Shaping a minibinder for a bacterial nucleotidyl transferase domain

How does a small protein grip a surface where oily side chains and exposed backbone lie among charged groups? It has to cover the nonpolar parts without stranding polar ones away from water. That is the problem at this largely helical site on a bacterial polymerase nucleotidyl transferase domain-containing protein.

The target sequence is: MSYTKNEIIAILKEHKSALYAKYPLSELGLFGSFARGDNNENSDIDILVDFKGRIDGFDYIRLAQEFEDLFNHKIDMVSRRGIKPSYLPYVERSLIYV

The starting 68-residue minibinder is: MGLRPNSTPGTIRRMILAFRAWIAHNPKATMAQIRRIFDVLMEKAKDSPEHRQMLIDIYEDADRERNQ

This is the structural model for those sequences.
């Protein structure tokens, strides 16, 4: 079936150190329907990231693919610095820091 | 660059959308940096006119923004 919130958080925590070593990450979190528990079969796993400075474009794309591989699921990766102001309350309301 | 080999339209589409997002999040990225990624993605999209057009639109938008 689909992932639970706790399963996603556990997997993210398990891989956090390896991802932080490979990418210039400074923040990792879960938000959206999986964080709220109201996801359905069409929901993406919504992951918030932030970086220490700038990230190369190939690394950005590769990171998104790594999350897809990790969960074998559609991923919506959003960078904190790229969040439109109108979208920020939606993200922060459900955000679970990893 | 070590982007994943891609055989599905959905996977290629997600790479293109991530590229657009990266451009928006990195306004200081140069057109040379953008071009390197654009060239790789255009090759991956060689069998899809729709994906190639998405990439062209993204590239032209980035160029306009940096030359405005």
């Amino acid at each position: 079936m689909s992932y639970t919130k706790n399963e996603i958080i556990a997997i993210l925590k398990e891989h956090k150190s390896a991802l932080y070593a490979k990418y210039p990450l400074s923040e990792l979190g879960l938000f959206g329907s999986f964080a709220r528990g109201d996801n359905n079969e069409n929901s993406d796993i919504d992951i918030l990231v932030d970086f220490k400075g700038r990230i190369d474009g190939f690394d950005y794309i590769r990171l998104a693919q790594e999350f897809e591989d990790l969960f074998n699921h559609k991923i919506d990766m959003v960078s904190r610095r790229g969040i439109k102001p109108s979208y920020l309350p939606y993200v922060e309301r459900s955000l679970i820091y990893v | 660059m070590g982007l994943r080999p891609n055989s599905t339209p959905g996977t290629i589409r997600r790479m293109i959308l991530a590229f657009r997002a990266w451009i928006a999040h990195n306004p200081k990225a140069t057109m040379a940096q953008i071009r390197r990624i654009f060239d790789v993605l255009m090759e991956k999209a060689k069998d899809s006119p729709e994906h190639r057009q998405m990439l062209i639109d993204i590239y032209e938008d980035a160029d306009r923004e940096r030359n405005q």

All structures and binding outcomes here are computed, and none is measured. Each variant is compared with the parent sequence, meaning the best design so far.

Would you call R4->Y a gain or a loss for binding? Seemingly neither; the prediction is a wash. In the binder's opening loop, R4 forms a salt bridge with target D69 and a hydrogen bond to the backbone of Q65. Tyrosine instead rests against target R62, Q65 and E66, which may repay the lost polar links. The parent sequence keeps R4.

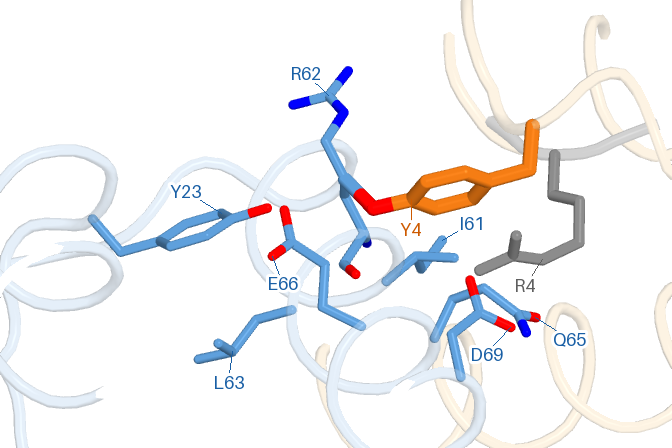
R4->Y near target R62, Q65, E66 and D69, with the old side chain gray, the new one orange and target residues blue. Throughout, dashed lines are the polar contacts of just the one model drawn; the description keeps to bonds found in a majority of the models.

Does R36->A + I37->V weaken or strengthen the association with the target? It does neither, as modelled. Both positions lie in the binder's second helix. Position 36 only grazes target F58 either way, and valine preserves isoleucine's contact with target G57 and F58. A slightly smaller branched side chain seems tolerable, but neither swap is kept.

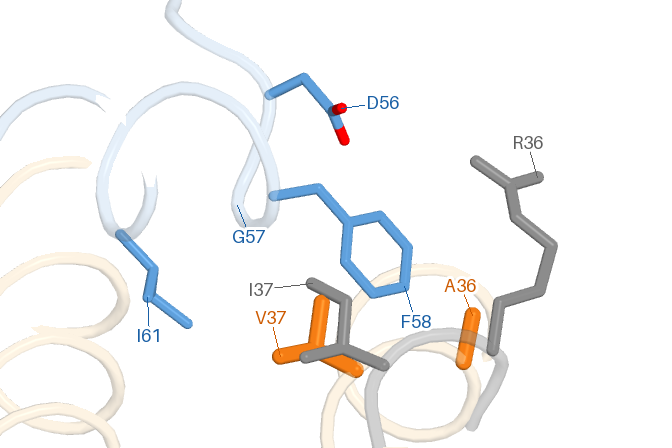
R36->A + I37->V beside target D56, G57, F58 and I61.

Can you tell whether A18->I + W22->F compromises binding? Yes, predicted binding is badly compromised. In the first helix, A18 sits against target Y60 and I61, while W22 covers target D56, G57 and Y60 and hydrogen-bonds to the backbone of I55. The variant cannot be placed reliably. Isoleucine may crowd a tight spot and phenylalanine lacks the hydrogen-bond donor, but their effects cannot be separated.

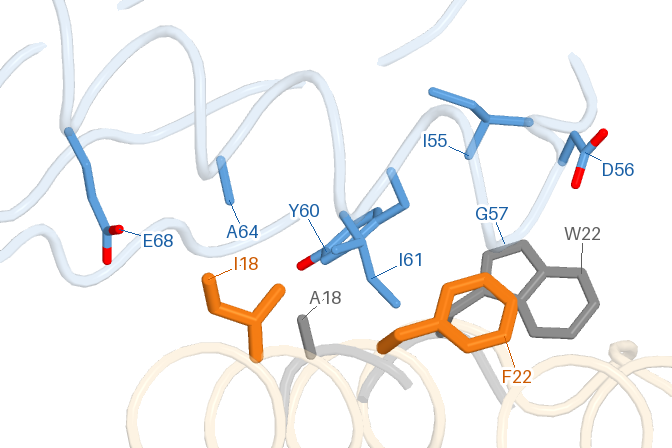
A18->I + W22->F with target I55, D56, G57, Y60 and I61.

Is binding lost with I37->F? Yes, predicted binding declines sharply. Isoleucine lies against target G57 and F58, whereas phenylalanine leaves no trustworthy arrangement of the complex. Glycine lets a partner approach the backbone closely, and a rigid ring may fit poorly at such short range.

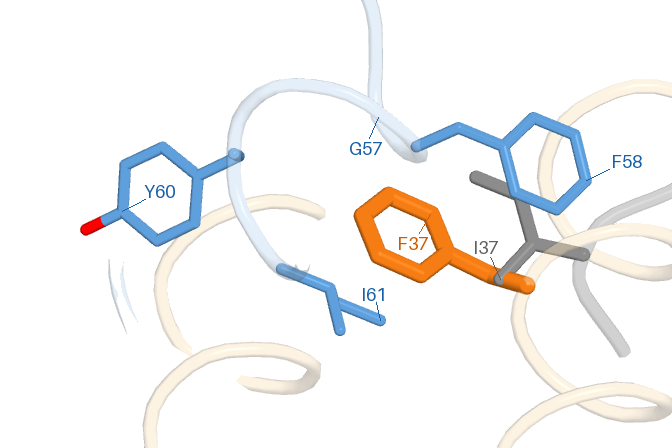
I37->F next to target G57, F58, Y60 and I61.

In your view, is W22->Q a gain or a loss? Seemingly a large loss, according to the prediction, with no dependable bound structure. Glutamine can donate a hydrogen bond, as tryptophan does to target I55, but it probably cannot replace the broad ring spread over target D56, G57 and Y60.

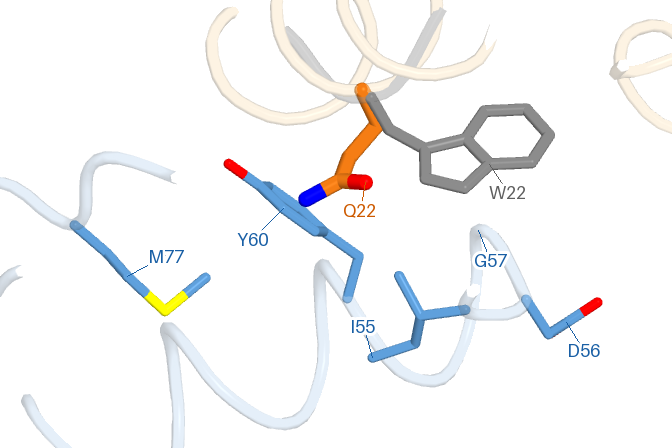
W22->Q laid onto the parent's pose, near target I55, D56, G57 and Y60.

Does M15->L weaken or strengthen the association? It greatly weakens the modelled association. M15 reaches from the first helix to target I61, and with leucine the binder's placement becomes uncertain. Both residues are hydrophobic, so shape is the likelier issue: a flexible, unbranched chain may fit where a forked one cannot.

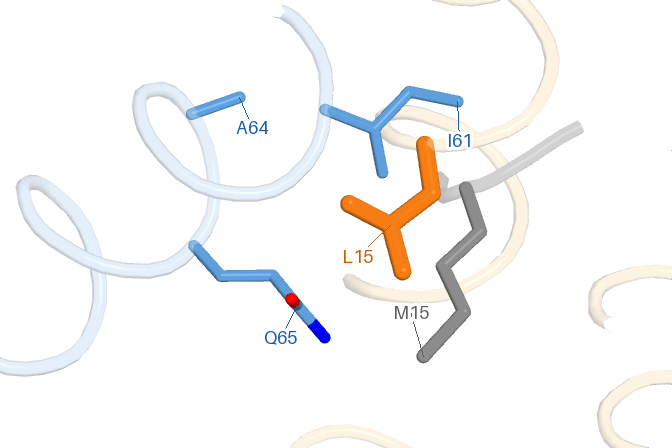
M15->L facing target I61, A64 and Q65.

Would you say M1->H + S7->P compromises binding? It doesn't; it strengthens predicted binding. At the tip of the opening loop, M1 hardly reaches target R62, whereas H1 leans on target F58 and hydrogen-bonds to R62 through its own backbone. Binder L3 gains contact with R62 too. Position 7 has no lasting target contact before or after, though proline may stiffen the loop, so either swap could contribute. Both enter the parent sequence.

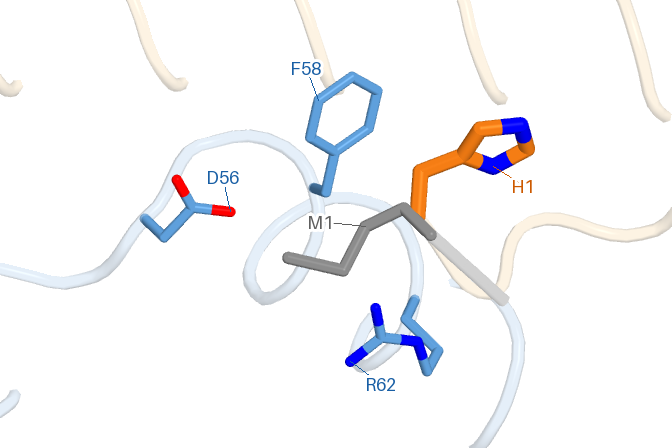
M1->H with target D56, F58 and R62.

Is binding lost with L3->Y? Yes, computed binding falls steeply. L3 nestles among target F58, I61 and R62, but tyrosine finds no stable contact. Binder H1 also loses its hold on F58 and R62, and R4 its salt bridge to target D69. This suggests that leucine anchors the surrounding loop.

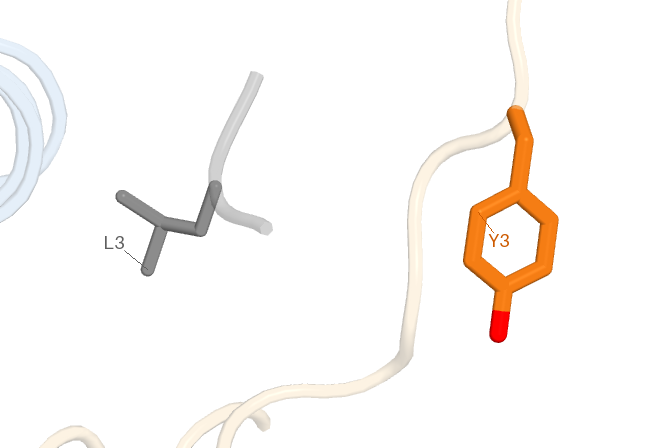
L3->Y with the old binder laid onto the new pose and no target residue close enough to draw.

Would you judge T11->Q + I12->L a gain or a loss? Seemingly a gain in predicted binding. In the first helix, position 11 goes from brushing target Q65 to brushing E68, and position 12 makes no steady contact either way, which explains little. Elsewhere, binder R4 gains a salt bridge with target E68 and a hydrogen bond from its own backbone to Q65, and binder R14 meets target K74. The helix may be seated a little differently. Both swaps are carried forward.

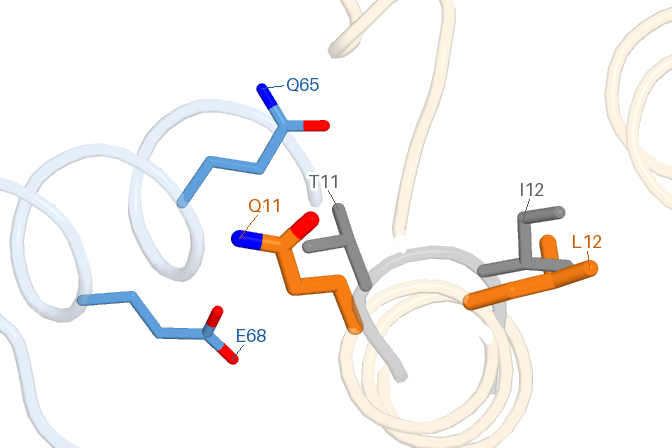
T11->Q + I12->L near target Q65 and E68.

Does W22->Y weaken or strengthen the binder's hold? It weakens it, by the prediction. Tyrosine still covers target D56, G57 and Y60, but the hydrogen bond to the I55 backbone disappears. An aromatic ring apparently does part of the job, while tryptophan supplies both the surface and a well-placed donor.

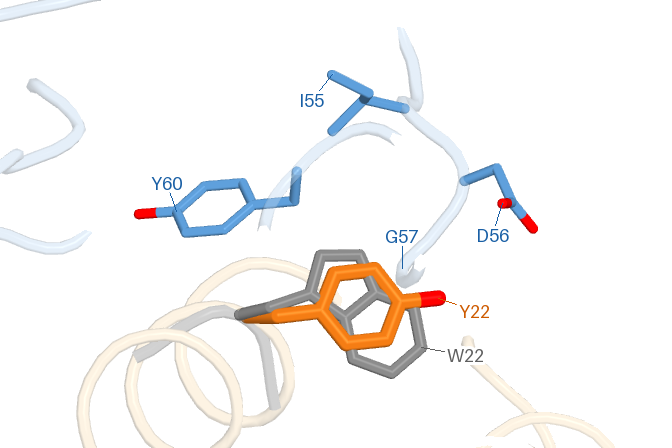
W22->Y against target I55, D56, G57 and Y60.

Can you tell if F19->L + I37->W compromises binding? Yes, modelled binding is severely compromised. In the parent sequence, first-helix F19 only skims target I61, and I37 sits on target G57 and F58. The variant has no convincing placement. A bulky ring at 37 is a plausible cause, given the phenylalanine result, but the swap at 19 may also matter.

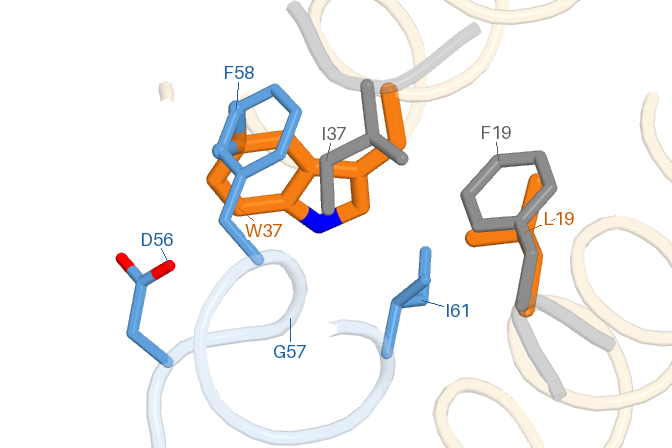
F19->L + I37->W beside target D56, G57, F58 and I61.

Is binding lost with I37->Y? Yes, it is predicted to decline. Tyrosine retains contact with target G57 and F58, adds D56, and hydrogen-bonds to both D56 and the G57 backbone. However, binder L3 parts from target R62, and binder R36 loses the contact it now makes with F58 in the parent. The hydroxyl may help accommodate a ring that nonetheless disturbs the wider fit.

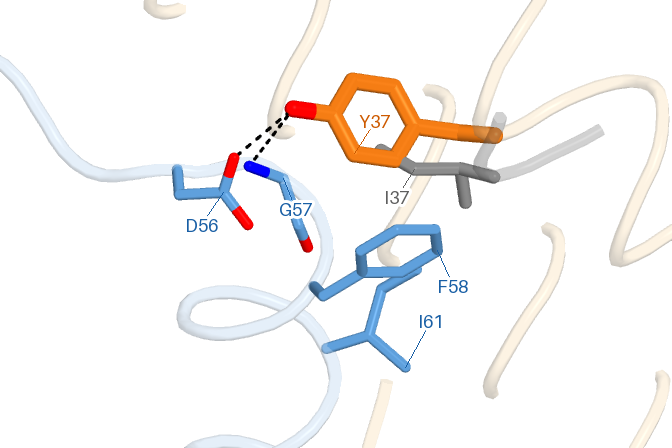
I37->Y among target D56, G57, F58 and I61.

Is L3->T a gain or a loss, do you think? Seemingly a loss, as computed. Shorter and more polar, threonine keeps none of leucine's contacts with target F58, I61 and R62. Binder H1 again lets go of F58 and R62, and the R4 backbone loses its bond to target Q65, supporting the idea that position 3 steadies its neighbours.

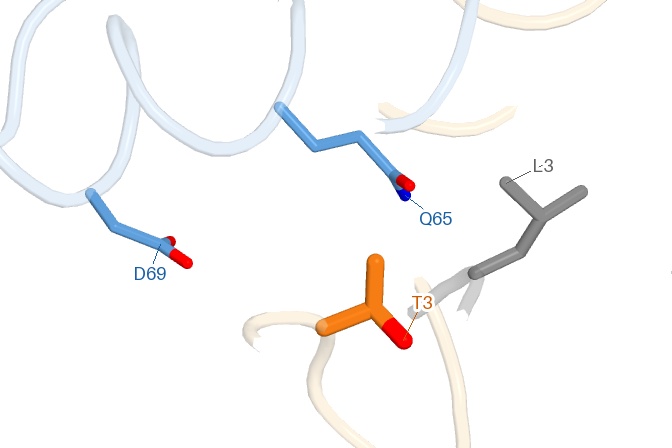
L3->T with the old binder laid onto the new pose, near target Q65 and D69.

Does L3->M + M15->Q weaken or strengthen the association? It weakens the predicted association. M3 holds on to target F58 and I61 but not R62. Q15 still touches target I61 and adds a hydrogen bond to Q65, while binder R14 leaves target K74. Looser loop packing or a polar amide beside oily I61 could outweigh the new bond; this pair cannot say which.

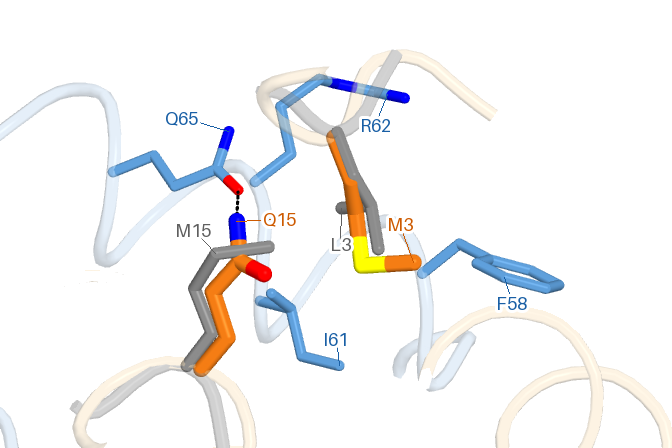
L3->M + M15->Q with target F58, I61, R62 and Q65.

Would you say W22->Q compromises binding in the current parent sequence? Yes, predicted binding is again heavily compromised, and no reliable complex emerges. The swaps adopted since the earlier attempt apparently cannot make up for tryptophan's bond to target I55 and its cover of D56, G57 and Y60.

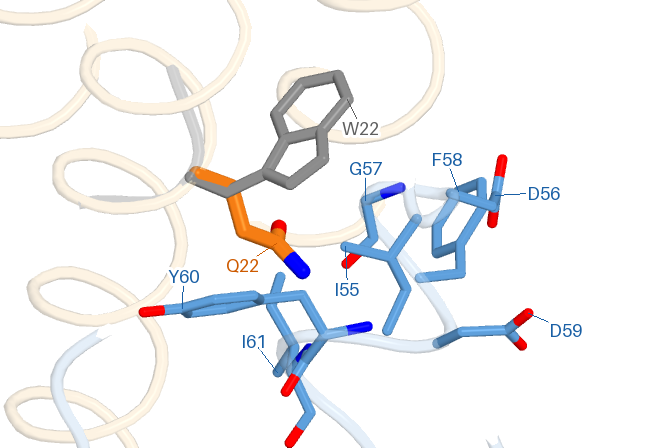
W22->Q laid onto the parent's pose, with target residues I55 through I61.

Is binding lost with L3->Y + N26->Y? Yes, modelled binding declines. Y3 lies against target R62 and Q65, giving up F58 and I61. In the loop between the binder's helices, Y26 settles on target R54 and I55, which asparagine scarcely reaches. Binder M15 gains contact with target Q65, and R4 bonds to the Q65 backbone instead of using its own. These contacts may cushion the loss of leucine, but the parent also differs from that of the lone L3->Y variant, so Y26 cannot take the credit.

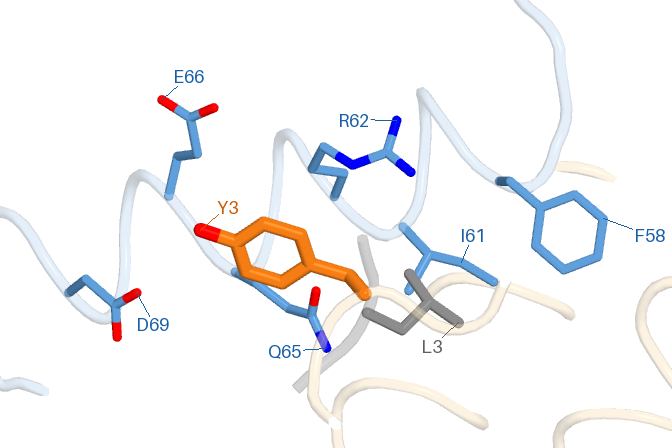
L3->Y near target F58, I61, R62 and Q65.

Would you call R4->P + L41->M a gain or a loss? Seemingly neither; predicted binding is about level. Proline touches target Q65 but gives up the backbone hydrogen bond to it and the salt bridges with E68 and D69. Second-helix position 41 loses its faint contact with target I61. Binder M15 and F19 gain packing on target Q65 and I61 respectively, while binder R14 and A21 lose theirs on K74 and Y60. The changes may cancel, and neither swap is kept.

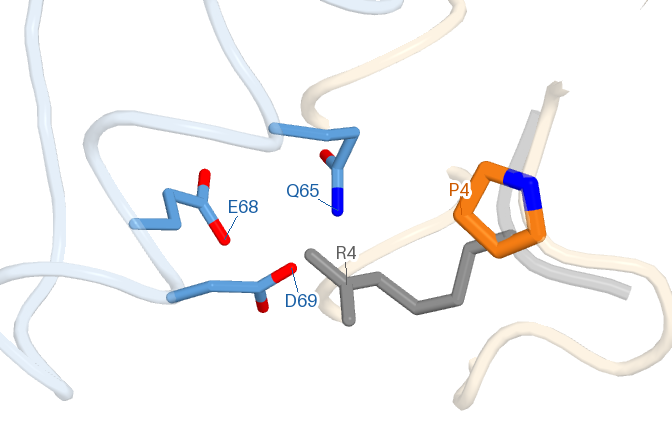
R4->P beside target Q65, E68 and D69.

Does N26->D weaken or strengthen the association? It strengthens it, in the prediction. Neutral asparagine only grazes target R54 and I55, whereas similarly sized aspartate forms a salt bridge with R54. The new charge pair probably explains the gain, even though binder R4 loses its bridge to target E68. The swap is kept.

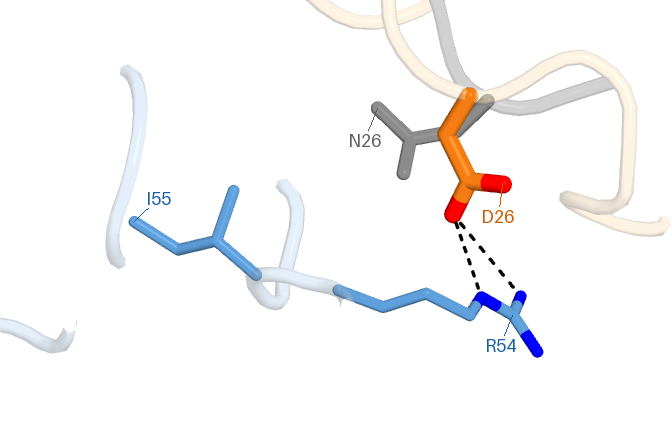
N26->D next to target R54 and I55.

The best design overall carries M1->H + S7->P + T11->Q + I12->L + N26->D. Its predicted binding is far better than that of the start, and its interface is modelled with confidence.

Its sequence is: HGLRPNPTPGQLRRMILAFRAWIAHDPKATMAQIRRIFDVLMEKAKDSPEHRQMLIDIYEDADRERNQ

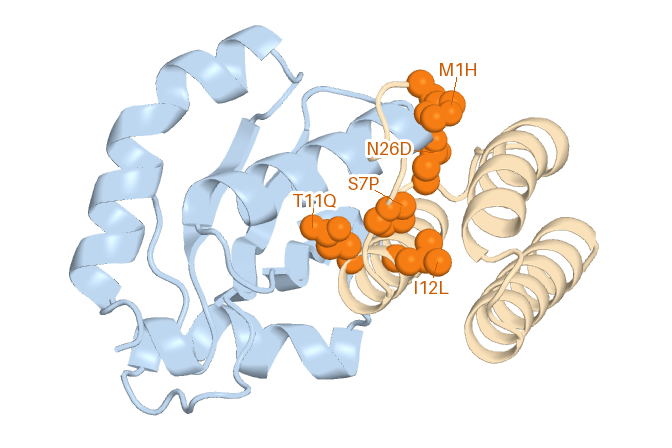
The whole final complex, with the target pale blue, the binder pale orange and side chains that differ from the start as orange spheres.

So what does this target want from a binder? The predictions favor closely fitted nonpolar side chains over target G57, F58, Y60 and I61. On the binder, that means tryptophan at 22, offering a broad ring and a bond to the target I55 backbone, along with leucine at 3, flexible methionine at 15, and a compact branched residue such as isoleucine or valine at 37. Binder A18, A21 and V40 complete this cover and H25 meets target F51, S79 and R81, though none of these is tested alone.

Around the rim, the predictions favor aspartate at binder position 26, opposite target R54, and the pairs H1 with P7 and Q11 with L12. Binder R14 and R4 pair with target E68 and D69, although R4 appears replaceable. The predictions argue against aromatic rings at 3 or 37, threonine at 3, leucine at 15 and smaller substitutes for W22. An added hydrogen bond is no assurance of better predicted binding when the packing around it suffers.